The target was a TIGR01244 family phosphatase from Acetobacteraceae.

Target sequence: MTVSAQLSLDDFALLASQGVGLVINNRPDGEAIGQLTAADGKDAADRAGLAYRHIPVRLATLRPEEVDQFADAIDTAPGPVHAHCASGHRSALLWALSQIRRGRMSRQDASRWAQQHQVDLAAAFAWLDRQPT

Starting nanobody, numbered sequentially along the chain: QVQLVETGGGLVQPGGSLRLSCTASGFGISLYLMTWYRQAPGKQRELVAVIGVDGITTNYTDSVRGRFTISRDNTKNMVYLQMNSLKPEDTAVYYCNVLFRNSWGQGTQVTVSS

Here is the predicted structure of the unmutated complex.
Amino acid sequence: MTVSAQLSLDDFALLASQGVGLVINNRPDGEAIGQLTAADGKDAADRAGLAYRHIPVRLATLRPEEVDQFADAIDTAPGPVHAHCASGHRSALLWALSQIRRGRMSRQDASRWAQQHQVDLAAAFAWLDRQPT
Amino acid sequence: QVQLVETGGGLVQPGGSLRLSCTASGFGISLYLMTWYRQAPGKQRELVAVIGVDGITTNYTDSVRGRFTISRDNTKNMVYLQMNSLKPEDTAVYYCNVLFRNSWGQGTQVTVSS
């Protein structure tokens, strides 16, 4: 899986050339002036032959259903997954949370991954601590 | 803070070679598609090369295909561009970036002239 900042219309053909099969957009529409909407992103993905999912999240209000939708999107993808938000950070956190919730990584595994990749998982671990067991 | 620093540019004769380096700090590159762009005087910045996270899947603009090679070392947090058979048309400031990020370093000047 790869992550990025916000996509523009021309970026979808480039992702297709890299062998991406699915784009996941984790950014709510309207966060910034000039932001490509999910509707326009889907049209661009369709033209490039990419599958497209809009799973918008804000870390402050993140629900377990959204993490599970992200995990399902990855697991059923027709090829490699590219996820984006504003900077890529939310998408990276969603990936780690999805792997923990699916039992593929322990918290210790995620901490090692985060240190290696310089990803701050403090918000992700705080979120996990608030979830029912 | 997030930084990408390009080095290795210089003056070289046509047919020569240069190796550019990009050092990332403040984040890890391993989750990102990494890129080289260039901007010639009076022209728009153009994509030169892209490398996937596997370090194998690459794409190049047609004018450099077969002459330039992008590579990455995720353990050192670095990206490279090996430039062979340089032409005057390759003269530009070269920039390293995370794919689709709209913030740029200072770049490194490559000048190909006799």

All structures and changes in binding described here were computed, and none was measured.

The first candidate carried F100V in the binder's CDR3, where Phe100 lay against the target's Leu7, Asp11, Leu14 and Leu15. It was predicted to bind better and became the current lead. Val100 kept Leu7 and Asp11 and met the target's Ser4, Ala5 and Gln6, while the binder's Leu99 reached Leu15. The smaller side chain may have let CDR3 settle more closely.

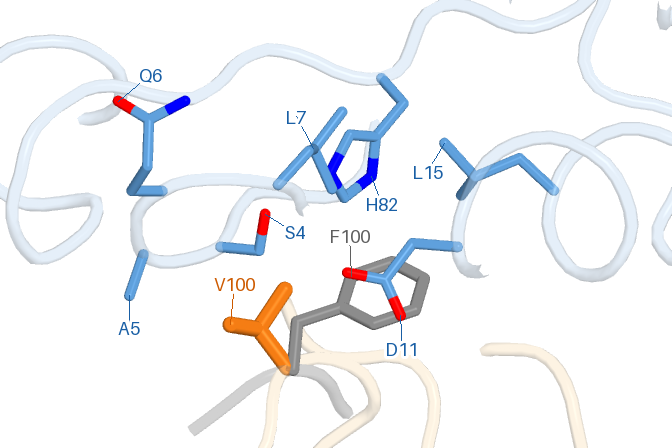
F100V near target Ser4 to Leu7, Asp11 and Leu15, with the old side chain gray, the new one orange and target residues blue. In every panel, a dashed line is a polar contact in that particular model; a bond that most other predictions lack is treated as absent in the text.

G28L replaced a CDR1 glycine that grazed the target's His117 and Gln118. Computed binding fell sharply. No reliable pose emerged, and the loop may have needed glycine's small size or backbone freedom.

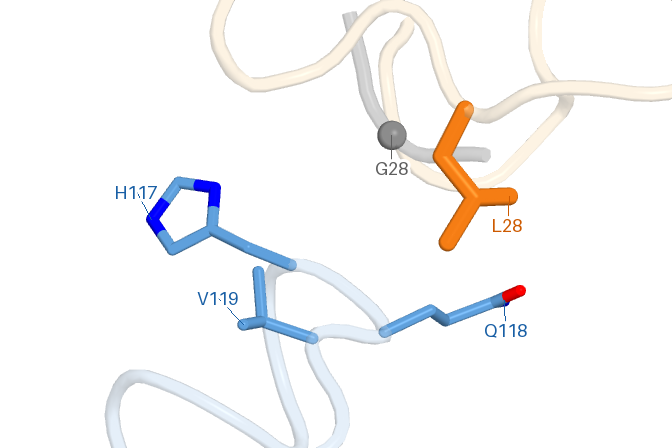
G28L beside target His117, Gln118 and Val119.

L31Y altered a CDR1 leucine that shared a backbone hydrogen bond with the target's Val3 and nestled against Val3, Trp113 and His117. The replacement was predicted to be very damaging. The binder could not be placed with confidence, perhaps because tyrosine was too large and polar for this recess.

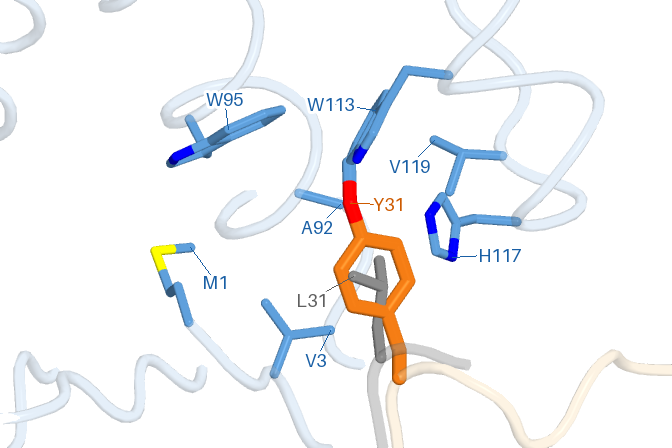
L31Y among target residues including Val3, Trp113 and His117.

The next candidate combined G28Q with T58Y in CDR2. Gly28 brushed the target's His117 and Gln118, and Thr58 brushed its Gln18. The pair was predicted to bind far worse. Both added bulk, but the complex was too uncertain to show which mattered.

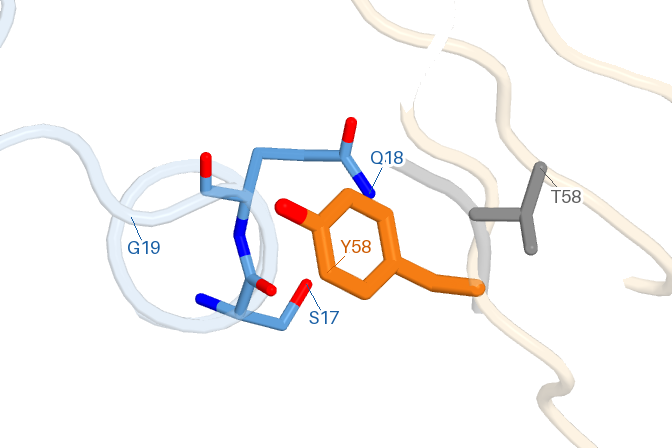
T58Y near target Ser17, Gln18 and Gly19, with the variant laid onto the earlier design's pose.

Y32V and N102H were tested together. Tyr32 in CDR1 rested on the target's Val3 and Ser4, whereas Asn102 in CDR3 had no lasting contact. Computed binding went up, and both were carried into the current lead. Val32 retained only Val3, and His102 remained unengaged. A compact hydrophobic group apparently sufficed beside Val3, although neither replacement could be credited alone.

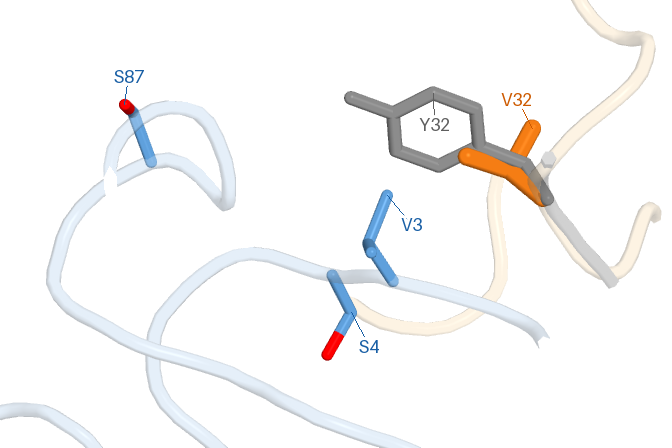
Y32V beside target Val3, Ser4 and Ser87.

In CDR2, I51F enlarged an isoleucine that only skimmed the target's Gln18. This was predicted to be very harmful. Phe51 made no persistent contact. The binder's Gly52 lost its backbone hydrogen bond to Gln18, Leu33 left Gln18, and Val53 moved from the target's Thr2 to Pro80. The ring probably displaced CDR2, and a new hydrogen bond from the binder's Asn59 to Gln18 seemingly did not compensate.

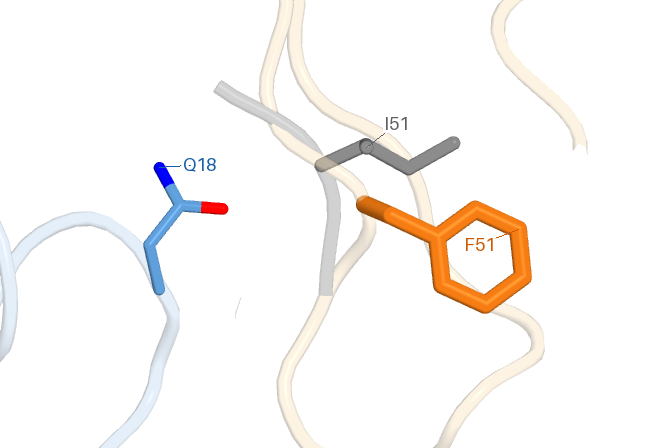
I51F near target Gln18.

G28N placed a small amide at the glycine bordering the target's His117 and Gln118. The candidate was predicted to bind much worse. Asn28 packed against both residues, so the contacts did not explain the loss. Since leucine had also fared badly, a backbone shape favoring glycine was a plausible reason.

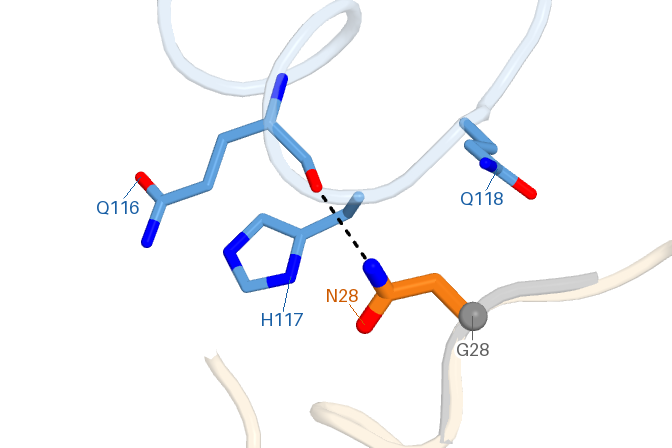
G28N beside target Gln116, His117 and Gln118.

V50N and N59H changed CDR2, where Val50 sat against the target's Leu14 and Gln18, and Asn59 against its Ser17. Computed binding went down. Asn50 and the backbone of the binder's Thr57 formed hydrogen bonds to Gln18, and His59 stayed on Ser17, but position 50 no longer covered Leu14. That lost hydrophobic contact may have outweighed the new bonds, though the replacements were not separated.

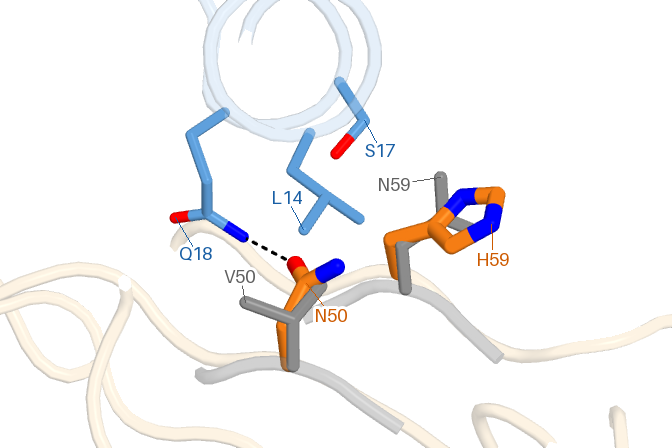
V50N and N59H facing target Leu14, Ser17 and Gln18.

L31Y was then tried on the current lead containing Val32 and His102, in which Leu31 still held its backbone bond to the target's Val3 and touched Val3, Trp113 and His117. A large loss of binding was predicted. Again there was no dependable pose, suggesting that shrinking the neighboring residue had not made room for tyrosine.

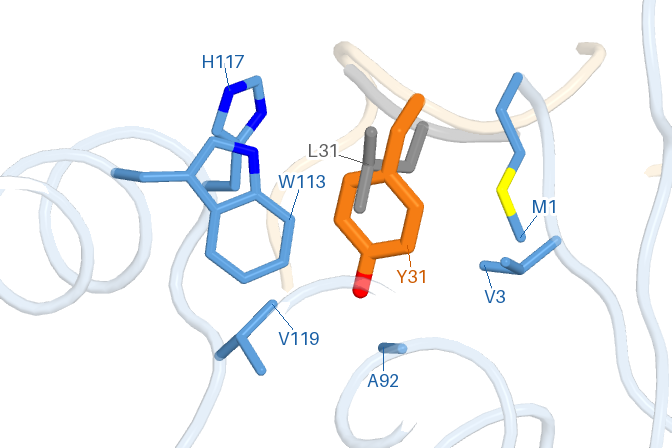
L31Y with target residues including Met1, Val3, Trp113 and His117.

S30Y replaced the CDR1 serine that hydrogen-bonded to the target's His117. It was predicted to be severely damaging. The binder's position became uncertain, possibly because tyrosine held its hydroxyl too far from the backbone to preserve that bond.

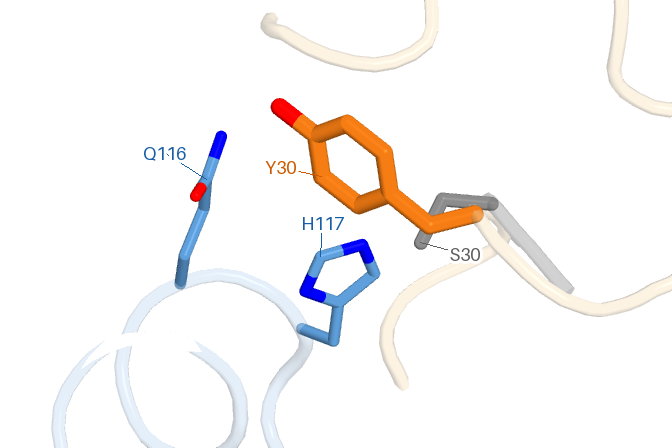
S30Y beside target Gln116 and His117.

R101K exchanged one basic residue for another in CDR3, where Arg101 formed a salt bridge with the target's Asp11. The replacement was predicted to be advantageous and joined the current lead. Lys101 had no consistent contact with the target. The contacts therefore left the gain unexplained, although the salt bridge appeared dispensable.

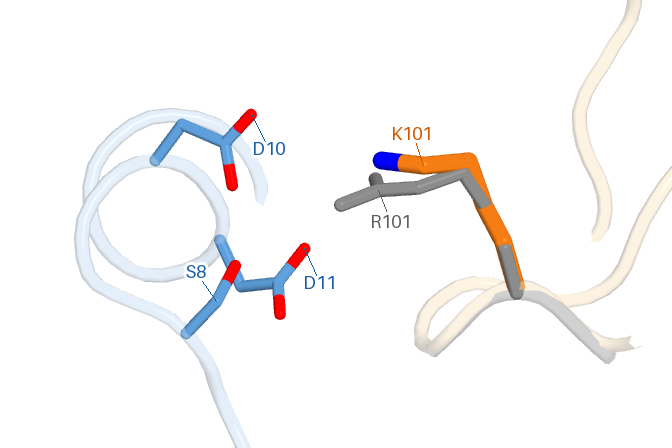
R101K near target Ser8, Asp10 and Asp11.

S30E put an acidic side chain in place of the serine bonded to the target's His117. Computed binding dropped steeply, and no credible pose was found. Glutamate and tyrosine differ in charge but are both longer than serine, which pointed to a need for a short polar group.

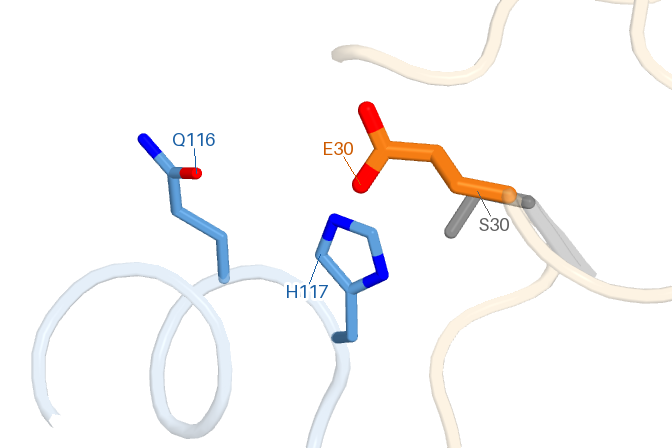
S30E beside target Gln116 and His117.

T57L altered a CDR2 threonine lying on the target's Gln18. The prediction was for far worse binding. Leu57 still touched Gln18, so the contacts offered no explanation. Threonine's hydroxyl or its preference for extended backbone may have supported CDR2.

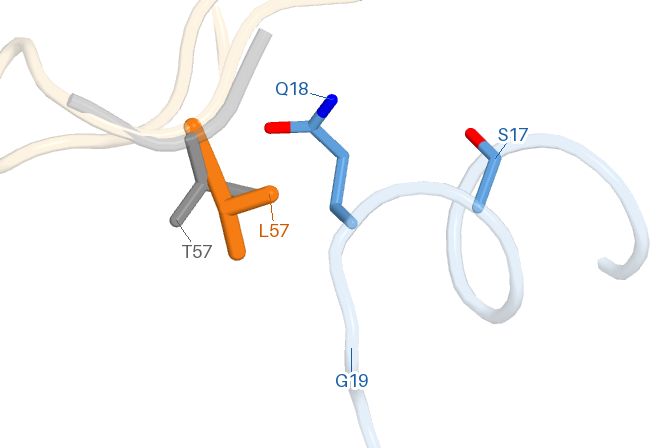
T57L near target Ser17, Gln18 and Gly19.

V32S and V100M replaced two valines, Val32 on the target's Val3 and Val100 along its Ser4, Ala5, Gln6 and Leu7. Together they were predicted to be harmful. Ser32 scarcely reached Val3, and Met100 kept Ser4 and Leu7 but traded Ala5 and Gln6 for Asp11. The binder's Asn59 also stopped packing on Ser17. A looser fit at either replaced position could have been responsible.

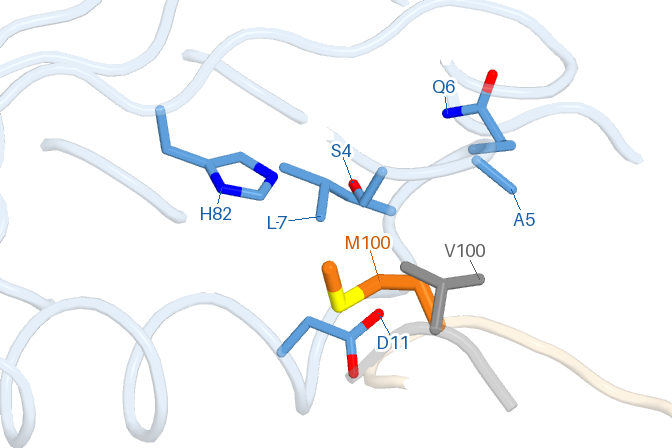
V100M near target Ser4 to Leu7, Asp11 and His82.

F27T in CDR1 was paired with T58E in CDR2. Phe27 lightly touched the target's Gln118, and Thr58 its Gln18. This candidate was predicted to bind far worse and gave no trustworthy pose. Losing a ring that braced CDR1 or adding a charge to CDR2 might each have contributed.

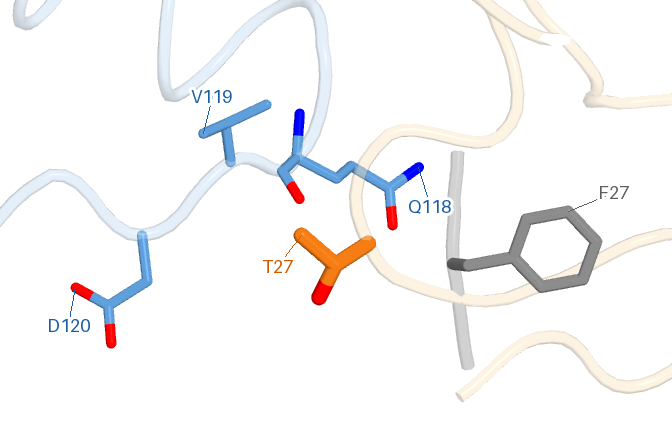
F27T near target Gln118, Val119 and Asp120, with the variant laid onto the earlier design's pose.

The best design overall carried Y32V, F100V, R101K and N102H. It was predicted to bind far better than the starting nanobody, with moderate confidence in the modelled interface.

Final sequence: QVQLVETGGGLVQPGGSLRLSCTASGFGISLVLMTWYRQAPGKQRELVAVIGVDGITTNYTDSVRGRFTISRDNTKNMVYLQMNSLKPEDTAVYYCNVLVKHSWGQGTQVTVSS

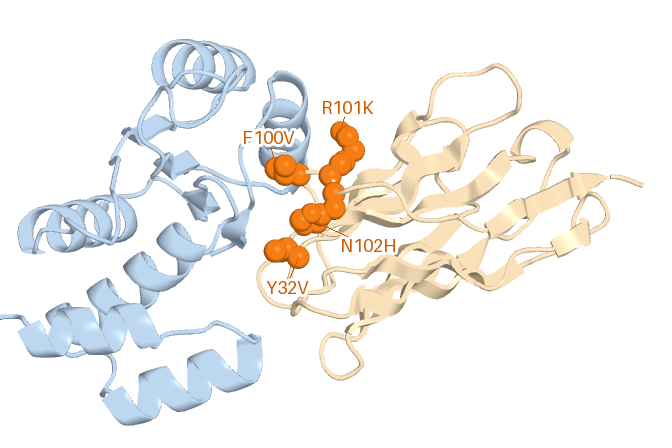
The final complex, with the target pale blue, the binder pale orange and side chains that differ from the start as orange spheres.

For this target, the predictions favored compact hydrophobic side chains along the N-terminal strand and loop: binder Val32 on Val3, Leu33 and Val53 on Thr2, and Val100 along Ser4 to Leu7. Binder Leu31 paired its backbone with Val3 and fitted against Trp113 and His117, while Ser30 supplied a short hydrogen-bonding group for His117. On the neighboring target helix, binder Leu47, Val50 and Leu99 covered Leu14, Asn59 bonded to Ser17, and the Gly52 backbone bonded to Gln18.

The predictions also favored keeping the binder's Gly28, Ile51 and Thr57, and preferred lysine at 101 to the salt-bridging arginine. They argued against larger side chains at 28, 30, 31, 51 and 57. More tentatively, since these were tested only in pairs, they discouraged polar residues at 32 and 50 and changes at 27 and 58.